# Side-chain replacements in a minibinder against an ADF-H domain-containing protein

The target is an ADF-H domain-containing protein from *Ciona savignyi*.

Target sequence: MSANDAPLTGMELEMCTVDPKLLEISKKFRFRREKTTAAVTIKIQGETIVVDEEFDDITVEELAEELPDHSPRYMLYSYVLKHSDGRISYPLCFLSYSPEGCQLKNTVKFAGCRNALVKALGCGKVFSFRDKETLTEDWLKSQLSFFK

Starting binder: SEEELKKEIEKYLKKVEGNLEKLEKILKEYGLEEYYEQIKEKYEELKKAVEEGEASEELLKFAKKLAPFGAFVIKLYKKEKEKNQ

Co-folded model of the target and the binder:
């Protein structure tokens, strides 16, 4: 049984405006040539989806430590995945963090705008979690194993 | 089969329709009236498409997102009023 509720809680509501800086950063991530990790955290400020913070060379566990305890965040994460056969790939992951204890308004906004944002950023790998302790390298590898 | 798709879509439409009044009250209470208006607009578009005889996997996928989202909002509201997590 999947504890992932992202498909059931996400909508394509067009109420949130995407800050152009975020669109620029998402393009950089999609065409990124570096063989290292990188991340950007994303928040909703008013009715605008904006960049929160950018990171270079950050591990999955380090990214989890950057998440606030009681505020939701989306993330783009350029991961370095070494496969069992020795291949290395660089999947671009969209991560959606929705912790318990957030105000209803903020949780609804994140769920309502998530799929529109995913579409706007052109992401194909979308994973959701509620506890920052869930965001580990083992967990991310497990989520990615369902993709070809 | 188009008939099976239409019946399934209509099932989700009835779930959304049954929740619209609660969603309006909840979303207005939390300053999210514009979110309610979009949900209602998307419901009306889906209803009209079905009434015009359209049945597709794309319409079903959309209905499957709309109905659970409404239920999710109502569930969050109940948790908020109970102050449980």
């Amino acid at each position: 049984m999947s504890a992932n509720d992202a498909p059931l809680t996400g909508m394509e509501l067009e109420m949130c405006t995407v800050d152009p800086k975020l669109l620029e950063i998402s393009k950089k991530f999609r065409f990124r040539r570096e063989k290292t990790t990188a991340a950007v955290t994303i928040k909703i400020q008013g009715e605008t989806i904006v960049v929160d913070e950018e990171f270079d060379d950050i591990t999955v566990e380090e990214l989890a430590e950057e998440l606030p305890d009681h505020s939701p965040r989306y993330m783009l994460y350029s991961y370095v995945l070494k496969h069992s056969d020795g291949r290395i790939s660089y999947p671009l992951c969209f991560l959606s963090y929705s912790p318990e204890g957030c105000q209803l308004k903020n949780t609804v906004k994140f769920a309502g705008c998530r799929n529109a944002l995913v579409k706007a950023l052109g992401c194909g790998k979308v994973f959701s979690f509620r506890d920052k302790e869930t965001l580990t390298e083992d967990w991310l590898k497990s989520q990615l194993s369902f993709f070809k | 089969s188009e008939e099976e798709l239409k019946k399934e879509i209509e099932k989700y439409l009835k779930k959304v329709e049954g929740n619209l009044e609660k969603l309006e009250k909840i979303l207005k209470e939390y300053g999210l009236e514009e979110y309610y208006e979009q949900i209602k607009e998307k419901y009306e578009e889906l209803k009209k498409a079905v009434e015009e005889g359209e049945a597709s996997e794309e319409l079903l996928k959309f209905a499957k997102k709309l109905a659970p989202f409404g239920a999710f909002v109502i569930k969050l509201y109940k948790k908020e009023k109970e102050k449980n997590q």

Every structure and effect described here comes from computational prediction, and none has been measured.

## Q38Y+F69M

The first candidate, Q38Y+F69M, gives a large predicted loss. In the starting binder, Gln38 on helix 2 lies along target residues Leu13 to Met15 and hydrogen-bonds to the backbone of Glu14. Phe69 on helix 3 sits against the target's Met11, Leu13, Ala111 and Gly112. Tyrosine may be too long to keep that hydrogen bond, and methionine lacks the ring's flat face, but the candidate has no reliable pose in which to check either idea. The starting design remains the baseline.

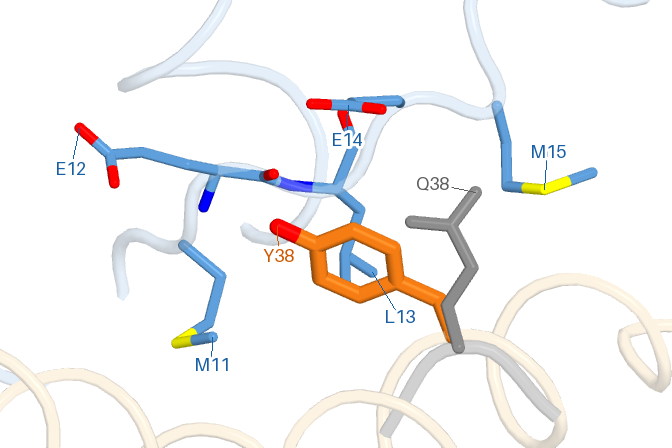
Q38Y overlaid on the baseline pose, with the old side chain gray, the new one orange and target residues Met11 to Met15 blue. The close-ups each come from a single predicted structure, whose polar contacts are dashed; the text follows the consensus of the predictions, so the two can differ.

## L66F+Y77L

L66F+Y77L, both on helix 3, also brings a large predicted loss and is dropped. Binder Leu66 rests against target Met11, while Tyr77 only grazes target Leu104. With both replaced, the binder's placement becomes uncertain. A phenyl ring might crowd the Met11 loop, though its effect cannot be separated from that of losing the tyrosine.

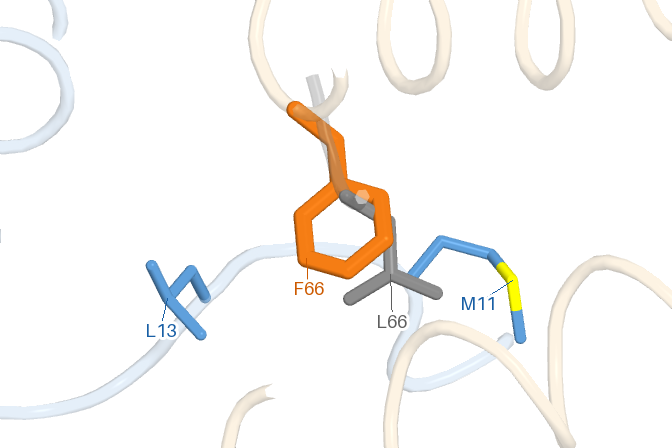
L66F beside target Met11 and Leu13.

## Y35L+F72N

A large predicted loss follows Y35L+F72N, so the baseline stands. Tyr35 on binder helix 2 spans the target's Leu13, Met15 and Lys109, and Phe72 on helix 3 covers target Thr9 and Thr107. The candidate has no dependable binding mode. Both replacements trade a ring for something smaller, which probably leaves the interface underfilled.

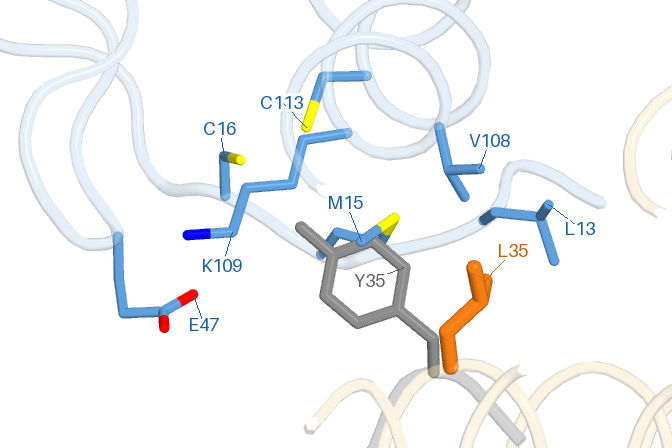
Y35L among target Leu13, Met15, Val108 and Lys109.

## F69L+V73L

F69L+V73L is set aside after a large predicted loss. These binder positions lie a turn apart on helix 3, where Phe69 bridges the target's Met11 loop and Gly112 helix, and Val73 meets target Val108. Both stay hydrophobic, yet no convincing complex emerges, which suggests that shape matters here as well as nonpolar character.

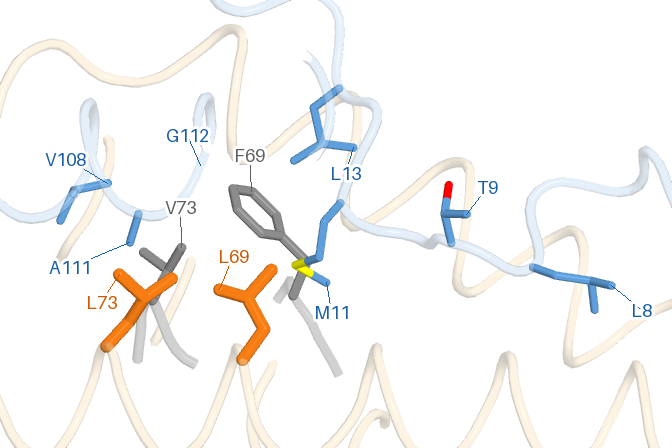
F69L+V73L facing target Met11, Leu13, Val108, Ala111 and Gly112.

## L27M+Y77V

With L27M+Y77V the result is a predicted loss, and neither replacement is kept. On binder helix 1, Met27 gives up the faint contact leucine has with target Val108. Val77 sits more firmly against target Leu104 than the tyrosine does, and binder Glu80 joins it. Elsewhere, however, binder Leu32 loses target Lys109 and binder Phe72 loses target Thr107. The extra contact around Leu104 seems not to compensate.

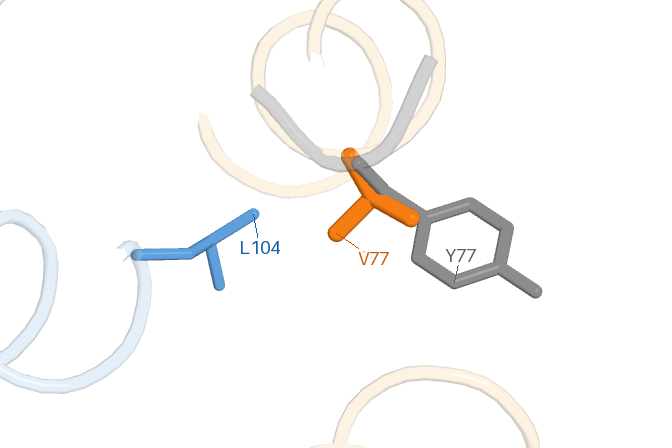
Y77V next to target Leu104.

## E34Q+F69Y

E34Q+F69Y produces a predicted gain and becomes the baseline. Binder Tyr69 keeps a ring against target Ala111 and Gly112 and adds a hydrogen bond to the backbone of Val108. Its contacts with target Met11 and Leu13 recede in this model, while binder Lys42 picks up Leu13. On helix 2, Gln34 removes a negative charge and touches target Met15 more lightly than the glutamate does. The new hydrogen bond is an attractive explanation, since it gives a polar group a partner in largely nonpolar surroundings, but Gln34 may contribute too.

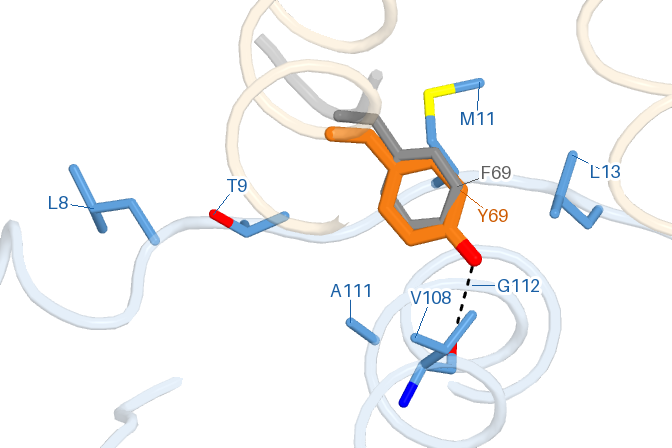
F69Y with target Val108, Ala111, Gly112, Met11 and Leu13.

## K42I+K65V

Removing two lysines in K42I+K65V leads to a predicted loss, so both stay. Binder Lys42, on helix 2, lies against target Met11 and Leu13, which isoleucine only skims. Lys65, on helix 3, brushes target Glu12 and Asn115, whereas valine finds no lasting partner. Lysine's long hydrocarbon stem can serve as a packing surface, and the shorter, branched side chains may lack the reach.

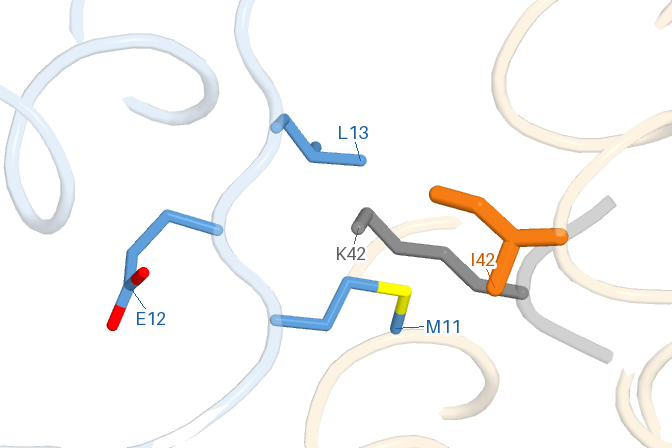
K42I opposite target Met11, Glu12 and Leu13.

## F62R+Y77K

The prediction is essentially unchanged by F62R+Y77K, and the pair is not carried forward. On binder helix 3, Arg62 loses the phenylalanine's contact with target Met11, while Lys77 settles against target Leu104 more closely than the tyrosine. The two effects may cancel, or both positions may simply matter little.

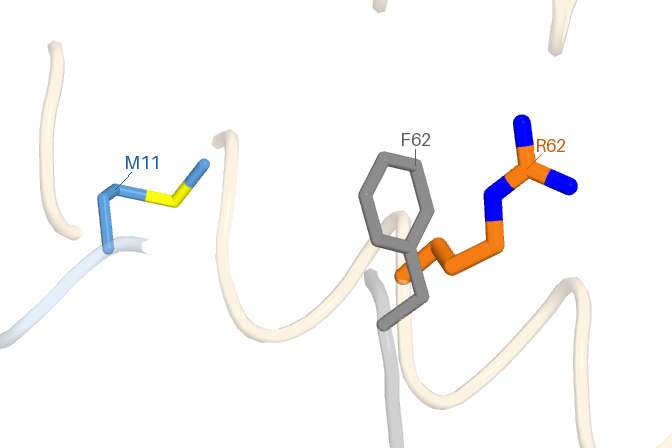
F62R near target Met11.

## F72E+L76F

F72E+L76F incurs a large predicted loss and is discarded. In the baseline, Phe72 covers target Thr107 and Ala111, and Leu76, one turn along binder helix 3, covers target Leu104 and Thr107. The candidate cannot be placed with confidence. Burying a carboxylate on this uncharged patch would be costly, and the larger ring at 76 may not fit; either could account for the result.

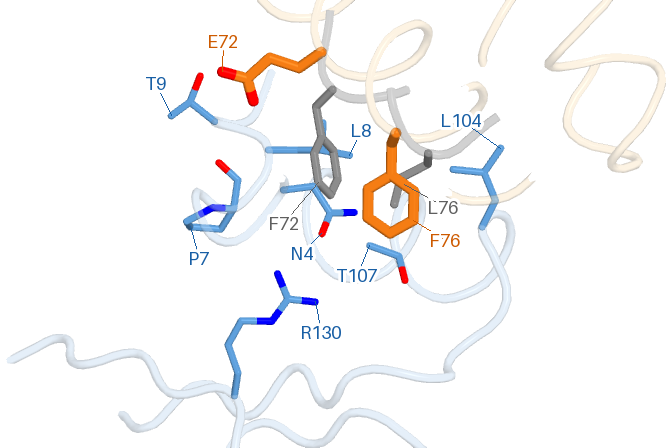
F72E+L76F with target Thr9, Leu104, Thr107 and Arg130.

## L66F+F72H

For L66F+F72H the predicted loss is again large, and the baseline holds. Binder Leu66 has no persistent target contact at this stage, while Phe72 lies on target Thr107 and Ala111. Histidine offers that patch a smaller, more polar ring, but there is no trustworthy pose to inspect. L66F has now appeared in two large losses, so the blame cannot go to position 72 alone.

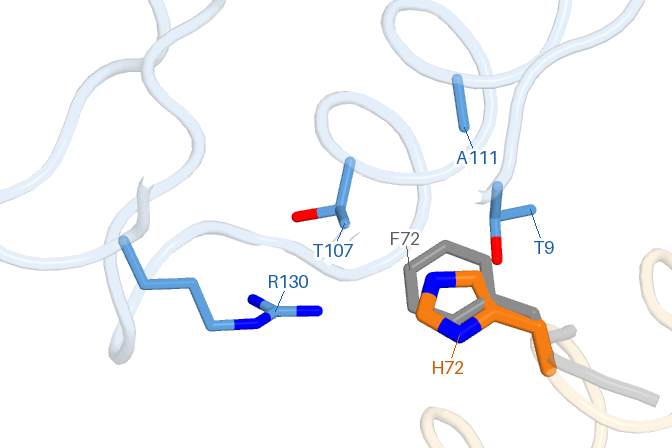
F72H overlaid on the baseline pose, near target Thr9, Thr107 and Ala111.

## E45L+K65E

A predicted gain comes with E45L+K65E, and both replacements enter the baseline. Position 45, on binder helix 2, makes no sustained target contact as either glutamate or leucine. At 65, the lysine's light contacts with target Glu12 and Asn115 give way to equally light ones with Gly10, Met11 and Asn115. These contacts do not explain the gain. The salt bridge between binder Lys65 and target Glu12 in the starting model appears to be dispensable.

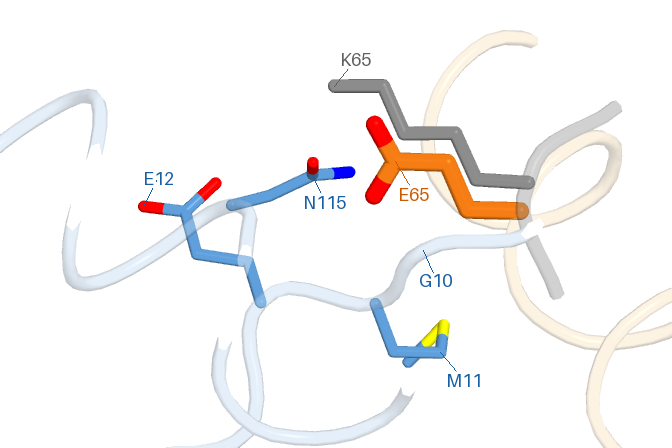
K65E beside target Gly10, Met11, Glu12 and Asn115.

## F62L+V73I+K81E

The helix 3 triple F62L+V73I+K81E yields a predicted gain and is adopted. Binder Leu62 just reaches target Met11, which Phe62 no longer contacts consistently in the preceding baseline. Ile73 keeps the valine's contact with target Val108, and position 81 has no regular target partner before or after. Isoleucine adds a carbon while preserving valine's branching, so it may fill the space more snugly, although no candidate tests it alone.

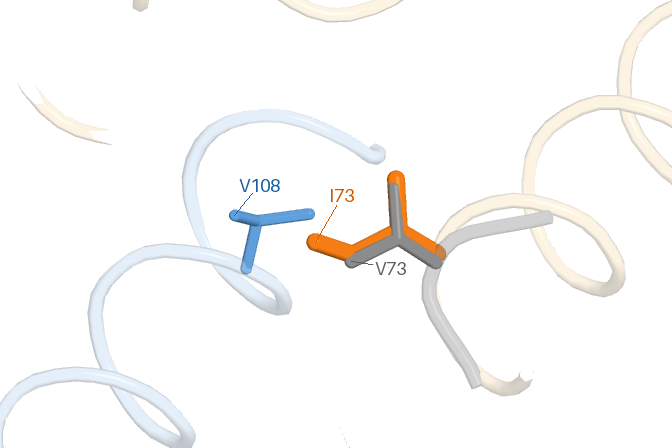
V73I against target Val108.

## L27F+Y30H+Y35H

L27F+Y30H+Y35H results in a large predicted loss, leaving the baseline as it is. On binder helix 1, Leu27 grazes target Val108 and Tyr30 leans on target Leu104. Tyr35 still spans the target's Leu13, Met15 and Lys109. The candidate has no well-defined pose. Histidines would give these aliphatic partners less nonpolar surface, and Phe27 might crowd its neighbours.

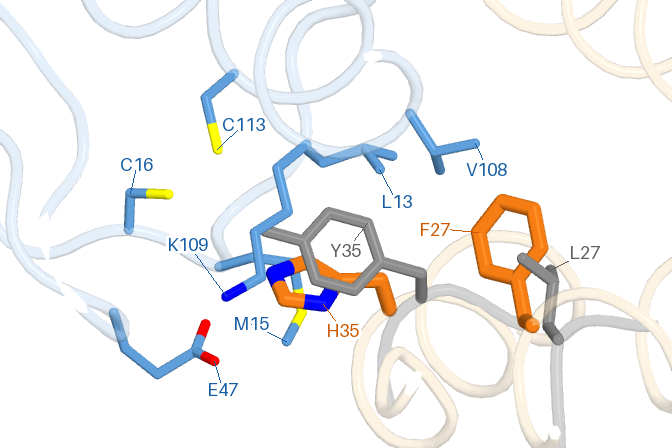
L27F+Y35H overlaid on the baseline pose, with target Leu13, Met15, Val108 and Lys109.

## E37Q+L59M

Neither a predicted gain nor a loss emerges from E37Q+L59M, and the baseline is retained. Binder positions 37 on helix 2 and 59 on helix 3 have no stable contact with the target in either form. A neutral result is consistent with conservative replacements outside the contact surface.

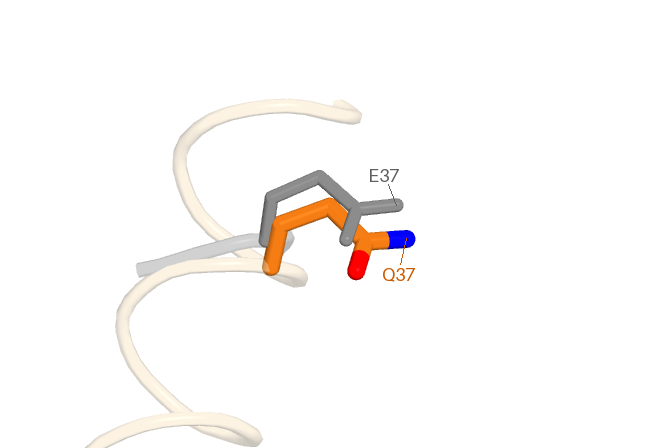
E37Q, with no target residue close enough to be drawn.

## Q34F+E80Y

Adding two rings through Q34F+E80Y causes a large predicted loss, and neither is kept. Binder Gln34 rests on target Met15, and Glu80, late in helix 3, on target Leu104. Such hydrophobic partners might seem to invite aromatic residues, yet the candidate loses any reliable placement. Excess bulk at one or both sites is a possible cause.

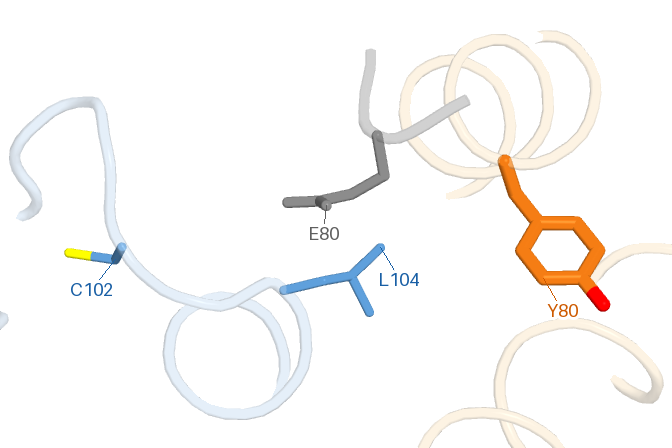
E80Y overlaid on the baseline pose, beside target Cys102 and Leu104.

## L32K+E65W+Y69W

L32K+E65W+Y69W shows a large predicted loss and goes no further. Leu32, on binder helix 2, nestles among target Lys105, Val108 and Lys109, so a lysine there would bring like charges together. Binder Tyr69 now contacts target Thr9, Met11, Leu13, Ala111 and Gly112 and retains its hydrogen bond to Val108. Tryptophan is larger and lacks the hydroxyl, and a second one replaces Glu65, which only skirts the target. With no credible pose, all three remain suspects.

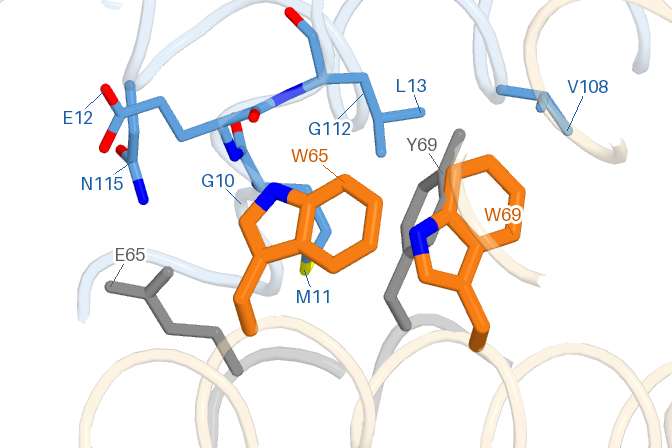
E65W+Y69W overlaid on the baseline pose, with target Met11, Leu13, Val108, Gly112 and Asn115.

## Y35W+E80F

The outcome for Y35W+E80F is a predicted loss, so the baseline is unchanged. Binder Trp35 keeps target Met15 and Lys109 and reaches Cys16, Gly112 and Cys113, but lets go of Leu13. Phe80 stays on target Leu104, now accompanied by binder Tyr77. Touching more of the target need not mean fitting it better, and the lost Leu13 contact may matter. Since a ring at 80 is compatible with a defined pose here, Phe34 looks the likelier problem in Q34F+E80Y.

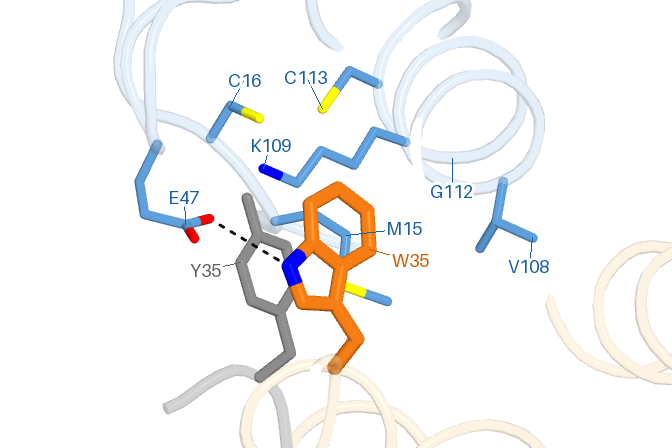
Y35W among target Met15, Cys16, Lys109, Gly112 and Cys113.

## Y35E+E80Q

Y35E+E80Q registers a large predicted loss and is not adopted. Glutamate at binder position 35 could in principle pair with target Lys109, but it removes the ring that also covers Leu13 and Met15, and no dependable complex is modelled. Gln80 is nearly the same shape as the glutamate lying on target Leu104, so position 35 is the more probable cause.

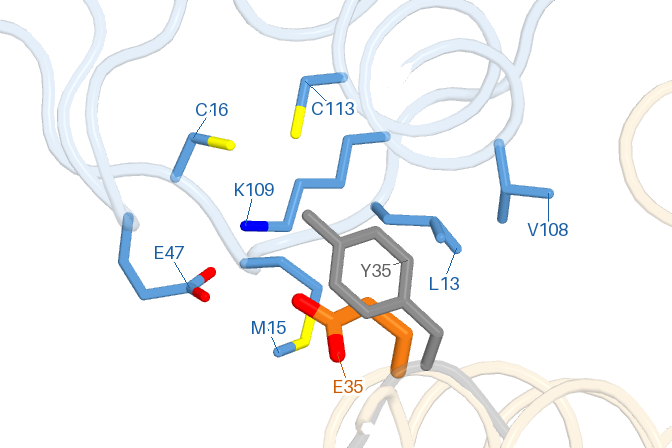
Y35E overlaid on the baseline pose, near target Leu13, Met15, Glu47 and Lys109.

## E34Q+E45L+F62L+K65E+F69Y+V73I+K81E

The best design overall is the baseline established by F62L+V73I+K81E, which also carries E34Q+F69Y and E45L+K65E. It shows a large predicted gain over the start, with a confidently modelled interface.

Final binder: SEEELKKEIEKYLKKVEGNLEKLEKILKEYGLEQYYEQIKEKYELLKKAVEEGEASEELLKLAKELAPYGAFIIKLYKKEEEKNQ

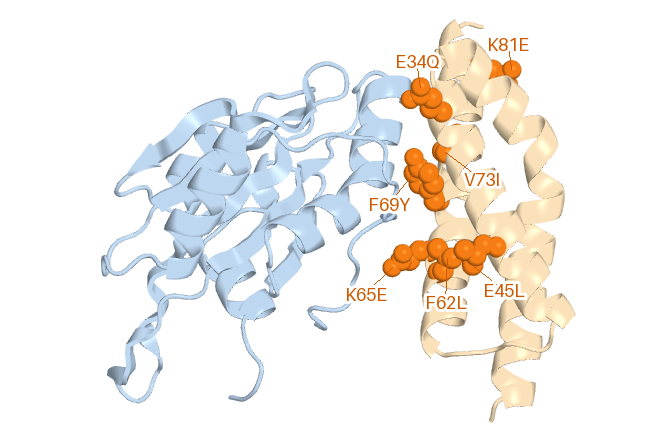
The whole final complex, with the target pale blue, the binder pale orange and side chains that differ from the start as orange spheres.

The predictions favor a closely fitted, mostly nonpolar surface that covers both the target loop from Thr9 to Met15 and the target helix from Leu104 to Gly112. Binder Tyr35, Tyr69 and Phe72 each bridge the two. At 69 the favored residue is tyrosine, which can hydrogen-bond to the backbone of target Val108. Every candidate that replaces Tyr35 or Phe72 gives a predicted loss, although always alongside other replacements.

Around these rings, the models favor aliphatic binder residues: Leu32 and Ile73 on target Val108, Leu76 on target Leu104 and Thr107, and Leu66 on target Met11. Binder Tyr30 and Glu80 complete the cover of Leu104. Along the target loop, the longer polar side chains of binder Gln34, Gln38 and Lys42 appear well suited, with Gln38 hydrogen-bonding to the backbone of target Glu14.

The predictions argue against shrinking or charging the bridging rings, placing a positive charge beside target Lys105 and Lys109, and adding aromatic bulk merely because a hydrophobic partner is near. They favor modest changes at the main contacts that preserve side-chain shape, such as an added hydroxyl or carbon, with changes of charge kept to the periphery.